# Designing a nanobody against a Dabb family protein

Target, a Dabb family protein from the Terrabacteria group (possibly one domain of it): MVRHVALFRWKDGTTAADVSRVEEGLRPLPSQIPCIRAYRFGRDLGIQEGNADFAVVADFEDEDGLRTYAEHPIHVAVVSERIRPLVRSREAIQYVIEDSD

Starting nanobody: QVQLQESGGGLVQAGGSLRLSCTTSGFIEGIKVLSWFRQAPGEEREFVGAIFIYSDVTYYADSVKGRFTISRDNAKNTFYLQMNSLKTEDTAVYYCAATTDFFGWPWDEEDYDYWGQGTQVTVSS

The site is mostly helical. It mixes the target's hydrophobic Leu66, Val76 and Val79 with its charged Asp64, Arg67, Glu71 and Arg84, while target strands add His4, Val87 and Arg90. The nanobody's CDR2 loop starts beside target Glu71, and its CDR3 loop lays aromatic rings on the hydrophobic surface.

All structures and outcomes here, whether gains, losses or ties, are computed rather than measured. Residues belong to the nanobody unless identified as the target's. Each variant is built on and compared with the baseline, the best design so far.

## 1. What does Tyr54→Val + Phe103→Gln + Asp108→Gln do?

The modelled interface deteriorates, and the starting design stays. Originally, Tyr54 rests against target Arg67 and Glu71, Phe103 lies among target His4, Leu66, Tyr69 and Ala70, and Asp108 forms a salt bridge with target Arg84. The variant cannot be placed reliably, and no single swap can be blamed.

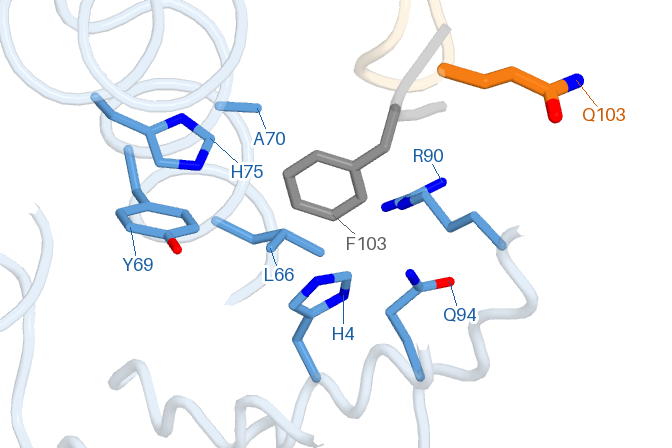
Phe103→Gln, with the old side chain gray, the new one orange, and target residues including His4, Leu66 and Arg90 blue. Dashes in these pictures mark polar contacts in a single prediction; the description keeps to bonds found in a majority of the models.

## 2. How does Phe52→Asn fare?

The modelled interface is essentially unchanged, so the baseline stands. In CDR2, asparagine keeps the ring's contact with target Glu71 but loses target Val76. The pose shifts, and new CDR3 contacts may offset the losses.

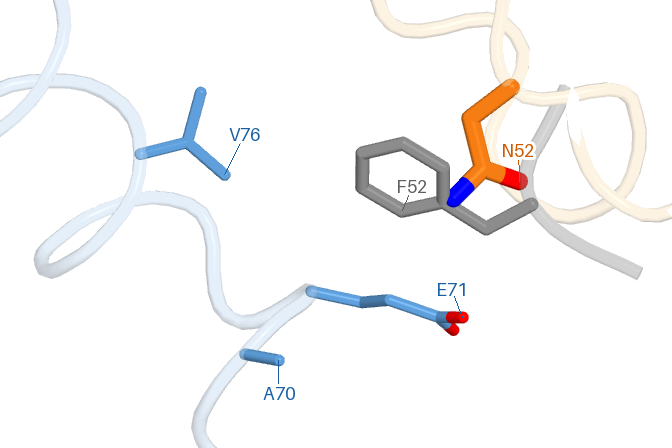
Phe52→Asn beside target Ala70, Glu71 and Val76.

## 3. What comes of Val57→Asn + Trp105→Phe?

The modelled interface improves, and both swaps enter the baseline. Where Val57 only grazes target Glu71, the Asn57 amide hydrogen-bonds to that residue's backbone. In CDR3, the smaller Phe105 retains target Val79, Arg84 and Val87 while releasing target Arg90. Either swap could account for the gain.

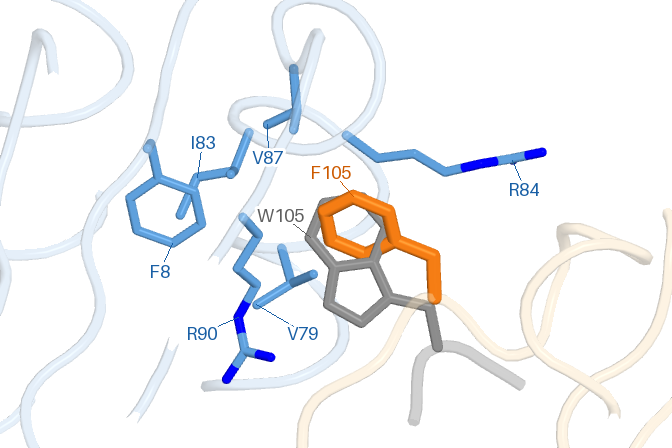
Trp105→Phe among target Val79, Arg84, Val87 and Arg90.

## 4. What happens with Tyr54→Ala?

The modelled interface deteriorates sharply, so Tyr54 stays. The tyrosine hydrogen-bonds to target Asp64 and leans on target Arg67. A methyl group probably can do neither job, though the variant yields no dependable pose to inspect.

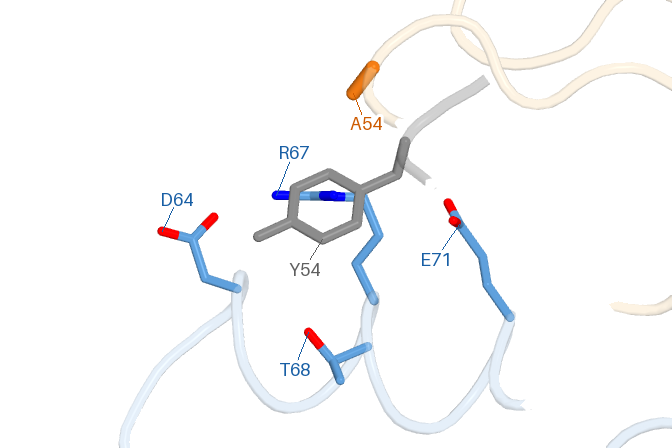
Tyr54→Ala near target Asp64, Arg67 and Glu71.

## 5. And Asp101→Pro?

This swap is dropped because the modelled interface deteriorates greatly. Asp101 in CDR3 has no lasting target contact, and the variant's placement is uncertain. Proline restricts the backbone and lacks an amide hydrogen, so it may distort the loop that presents Phe102 and Phe103.

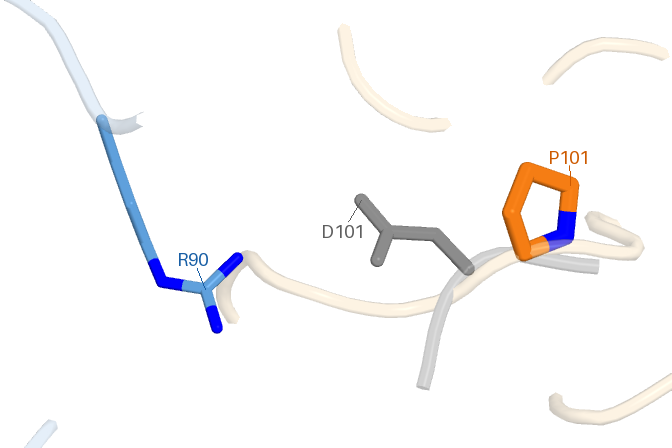
Asp101→Pro, overlaid on the earlier pose, with target Arg90.

## 6. What follows from Tyr54→Ala + Thr100→Asn + Asp111→Glu?

The modelled interface deteriorates severely, with no trustworthy pose, and nothing is kept. Thr100 and Asp111 in CDR3 make no regular target contact beforehand. Losing Tyr54, already very costly alone, could explain the result.

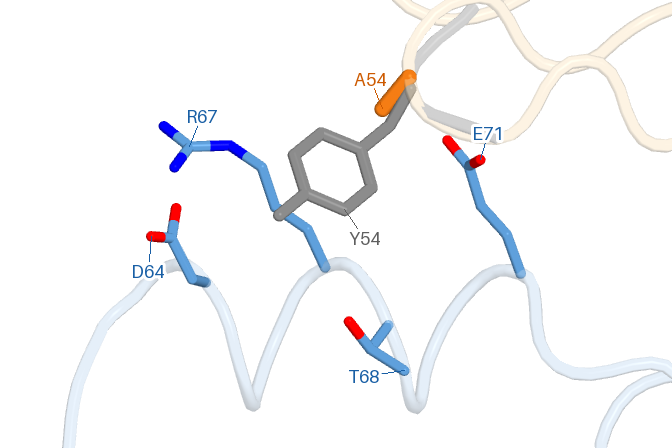
Tyr54→Ala, overlaid on the earlier pose, with target Asp64, Arg67 and Glu71.

## 7. How about Tyr54→Ala + Asp101→Ser + Asp111→Glu?

The modelled interface deteriorates, leaving the baseline in place. Ala54 loses target Asp64 and Arg67 and merely brushes target Glu71, to which Ser55 no longer hydrogen-bonds. Positions 101 and 111 remain disengaged. The contacts do not clearly explain why this costs less than Tyr54→Ala alone.

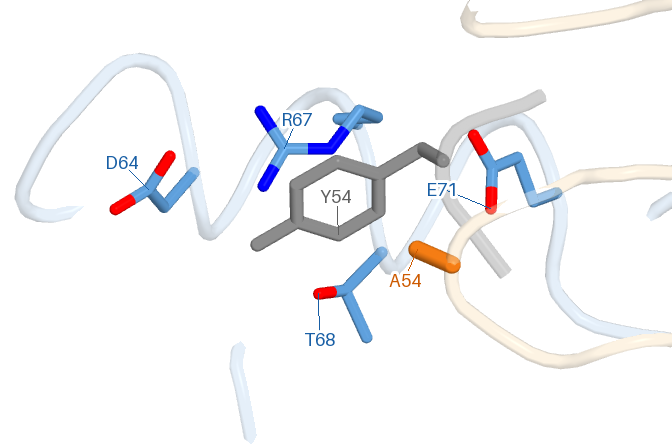
Tyr54→Ala facing target Asp64, Arg67, Thr68 and Glu71.

## 8. What is the effect of Phe103→Glu?

The modelled interface deteriorates, and the swap is discarded. Glutamate forms a salt bridge with target Arg90 but gives up the ring's packing against target His4, Leu66, Tyr69, Ala70 and His75. Phe105 and Trp107 also lose contacts. A charge pair seems a poor substitute for nonpolar coverage here.

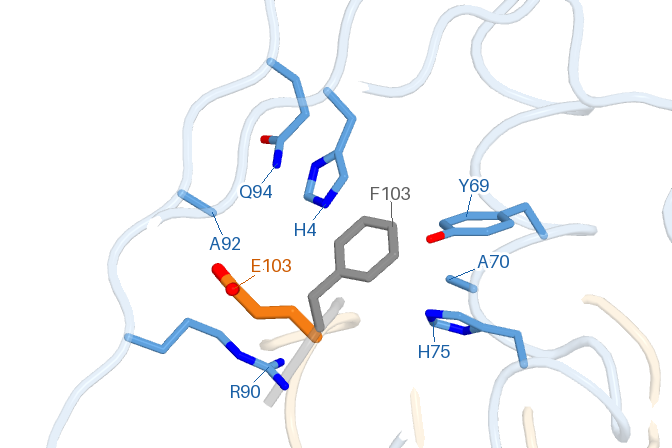
Phe103→Glu with target His4, Tyr69, Ala70 and Arg90.

## 9. Where does Gly30→Ser + Thr100→Asn + Pro106→Ile lead?

The modelled interface improves greatly, making this the baseline. Position 30 in CDR1 and positions 100 and 106 in CDR3 have no persistent target contact before or after. Elsewhere, Tyr59 gains a hydrogen bond to the backbone of target Glu71 and settles against target Pro73, while Phe52 leaves target Val76. Replacing glycine and proline changes backbone freedom, so the benefit may come through loop shape, but no swap is isolated.

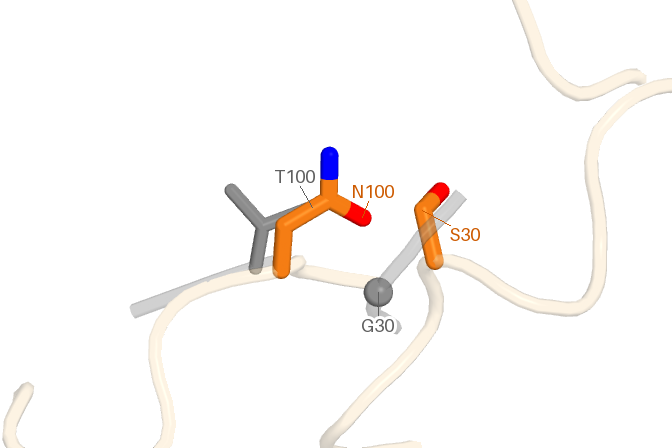
Gly30→Ser + Thr100→Asn, with no target residue near enough to draw.

## 10. What does Ser55→His + Phe105→Tyr bring?

The modelled interface deteriorates, and neither swap is retained. His55 reaches target Thr68 but lacks serine's side-chain hydrogen bond to target Glu71. Tyr105 loses contact with target Arg90, and the backbone hydrogen bond between Phe103 and that arginine disappears. Either loop could be responsible.

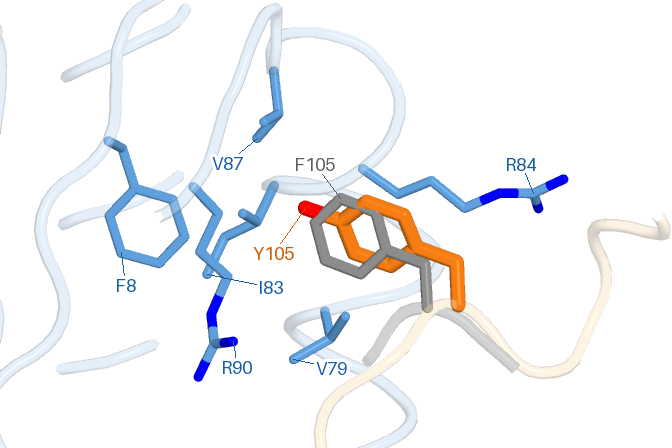
Phe105→Tyr among target Val79, Arg84, Val87 and Arg90.

## 11. How does Ser55→Tyr compare?

The modelled interface deteriorates, so serine remains. Tyrosine spreads over target Arg67 and Thr68 and bonds to the backbone of target Asp64, but forfeits serine's side-chain bond to target Glu71. Neighbouring Tyr54 loses its hold on target Asp64. The added bulk appears to disturb more than it contributes.

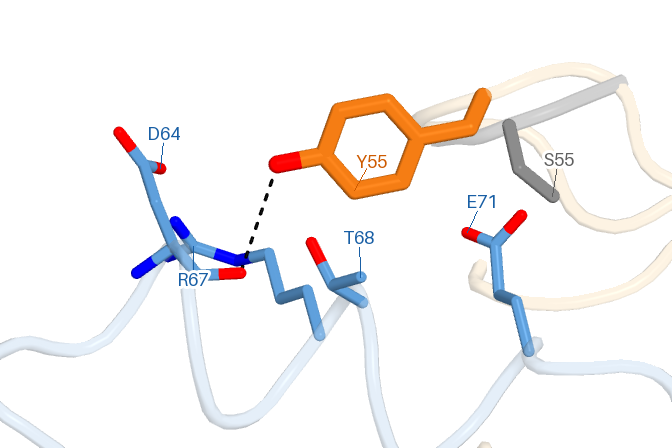
Ser55→Tyr beside target Asp64, Arg67, Thr68 and Glu71.

## 12. What about Tyr54→His + Ser55→Asn + Asp101→Ser?

The modelled interface deteriorates steeply, and the baseline holds. His54 touches target Arg67 and hydrogen-bonds to target Glu71 but misses target Asp64. Asn55 loses serine's hydrogen bonds to target Glu71, and Ser101 drops a faint contact with target Arg90. The CDR2 pair is the likelier cause, though untested separately.

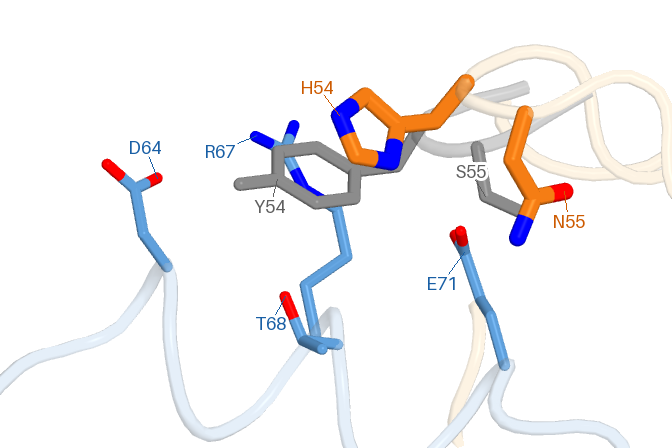
Tyr54→His + Ser55→Asn near target Asp64, Arg67 and Glu71.

## 13. What results from Phe103→Leu + Phe105→Val?

The modelled interface deteriorates heavily, and the pair is set aside. Leu103 keeps only target His4 and Ala70, losing the backbone hydrogen bond to target Arg90. Val105 reaches target Arg84 but no longer target Val79, Val87 or Arg90. Shrinking both side chains may leave this surface poorly covered.

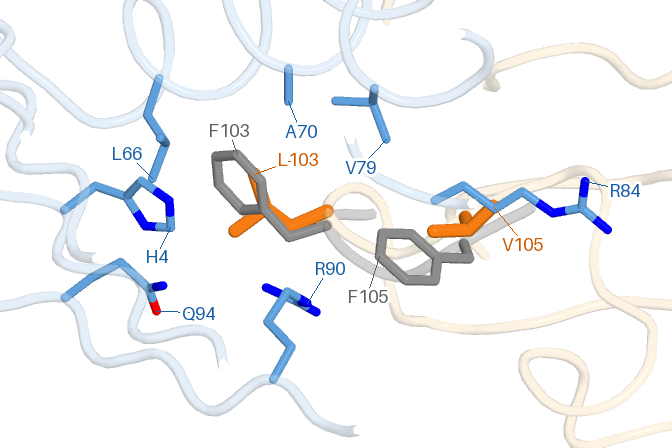
Phe103→Leu + Phe105→Val with target His4, Ala70, Val79 and Arg84.

## 14. How does Tyr54→Asp turn out?

The modelled interface deteriorates drastically, so tyrosine is kept. Aspartate pairs with target Arg67 but sacrifices the ring's packing and the hydrogen bond to target Asp64. It also puts negative charge near target Glu71. Those costs probably outweigh the salt bridge.

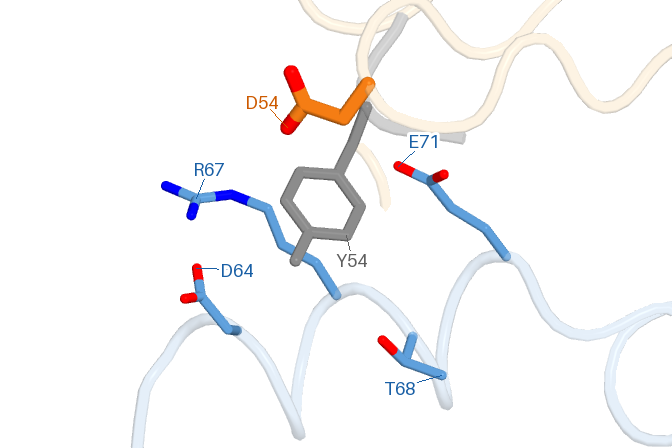
Tyr54→Asp facing target Asp64, Arg67 and Glu71.

## 15. What does Phe103→Leu do alone?

The modelled interface improves, and Leu103 joins the baseline. Leucine releases target Tyr69 and Ala70 but keeps target His4 and Leu66 and the backbone bond to target Arg90. Lys32 now rests on target Arg67, while Tyr54 loses its bond to target Asp64.

These contacts do not readily explain the gain, but they suggest that position 103 needs nonpolar character more than a ring. Variant 13 differs only by Phe105→Val, which makes that swap the damaging one, at least alongside Leu103.

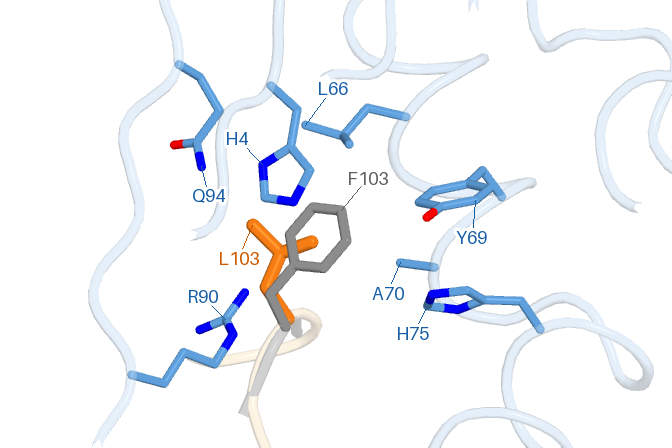
Phe103→Leu among target His4, Leu66, Tyr69 and Arg90.

## 16. What happens with Asp111→Glu?

The modelled interface holds about level, and the swap is not adopted. Neither side chain engages the target consistently, and glutamate preserves the charge, which probably explains the tie.

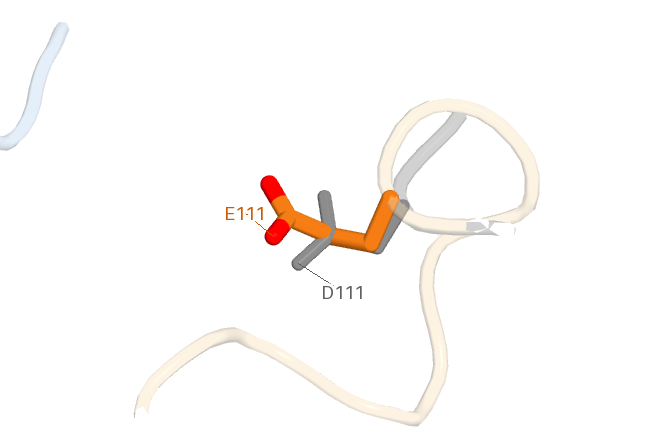
Asp111→Glu, with no target residue in drawing range.

## 17. How does Ser55→Tyr + Tyr59→Arg fare?

The modelled interface deteriorates sharply, and both are dropped. Tyr55 again lacks serine's side-chain bond to target Glu71, bonding to target Thr68 instead. Arg59 keeps target Val76 but loses target Pro73 and the bond to the backbone of target Glu71. It may add to the harm of Ser55→Tyr, though variant 11 uses a different baseline.

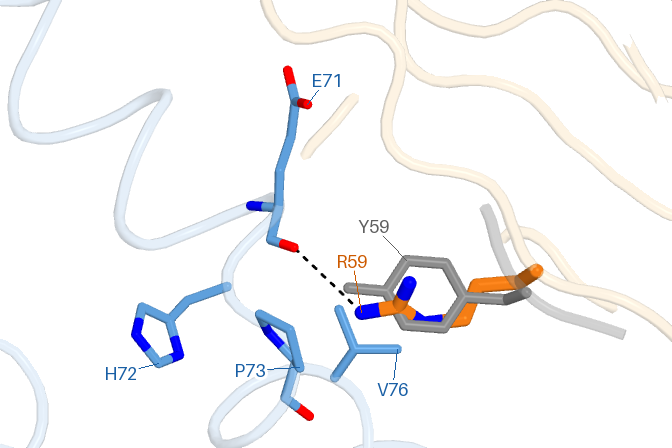
Tyr59→Arg beside target Glu71, Pro73 and Val76.

## 18. What comes of Asp56→Gly + Asp101→Ser + Asp111→Glu?

The modelled interface stays much the same, so the baseline is retained. None of these CDR2 and CDR3 positions holds a stable target contact in either form, which may explain the tolerance, although Leu103 slips away from target His4.

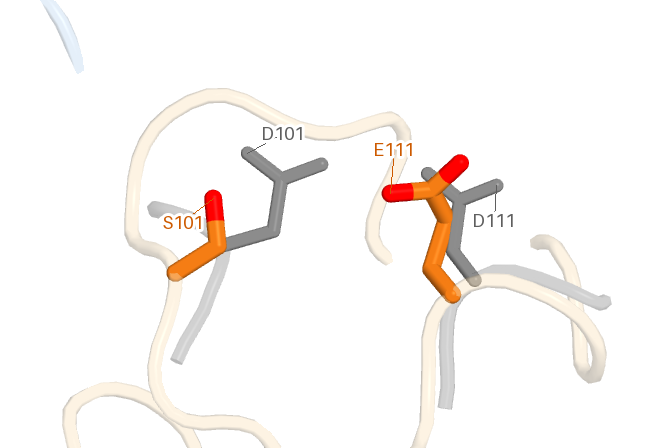
Asp101→Ser + Asp111→Glu, with no target residue close enough to show.

## Which design comes out best?

Variant 15 does, and its confidently modelled interface improves greatly on the start. It carries Gly30→Ser + Val57→Asn + Thr100→Asn + Phe103→Leu + Trp105→Phe + Pro106→Ile.

Final nanobody: QVQLQESGGGLVQAGGSLRLSCTTSGFIESIKVLSWFRQAPGEEREFVGAIFIYSDNTYYADSVKGRFTISRDNAKNTFYLQMNSLKTEDTAVYYCAATNDFLGFIWDEEDYDYWGQGTQVTVSS

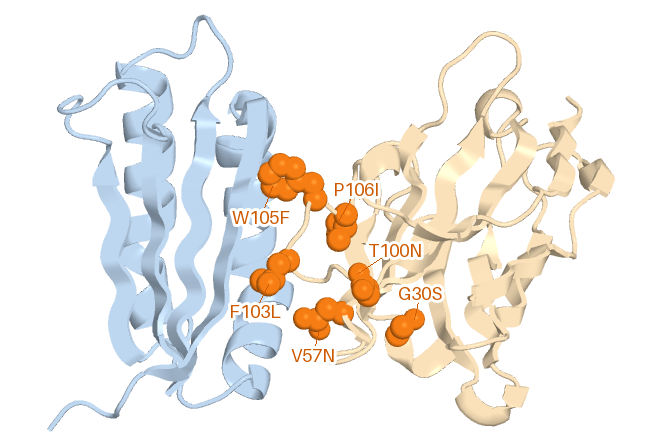
The final complex, with the target pale blue, the nanobody pale orange and the side chains changed from the start as orange spheres.

## What does this target want from a binder?

In CDR2, the predictions favor hydrogen bonds around target Glu71, supplied by a small Ser55, Asn57 and Tyr59. They also favor tyrosine at 54, lying across target Asp64, Arg67 and Glu71.

In CDR3, they favor nonpolar side chains of suitable size: leucine at 103 against target His4 and Leu66, and phenylalanine at 105 reaching target Val79 and Val87. Phe102 and Trp107 add packing and Asp108 pairs with target Arg84, though none is tested alone. Loop positions away from the target also appear to matter, with Ser30, Asn100 and Ile106 favored as a set.

The predictions argue against small or acidic residues at 54, bulk at 55, proline at 101, valine at 105 beside Leu103, and trading packing for a salt bridge at 54 or 103.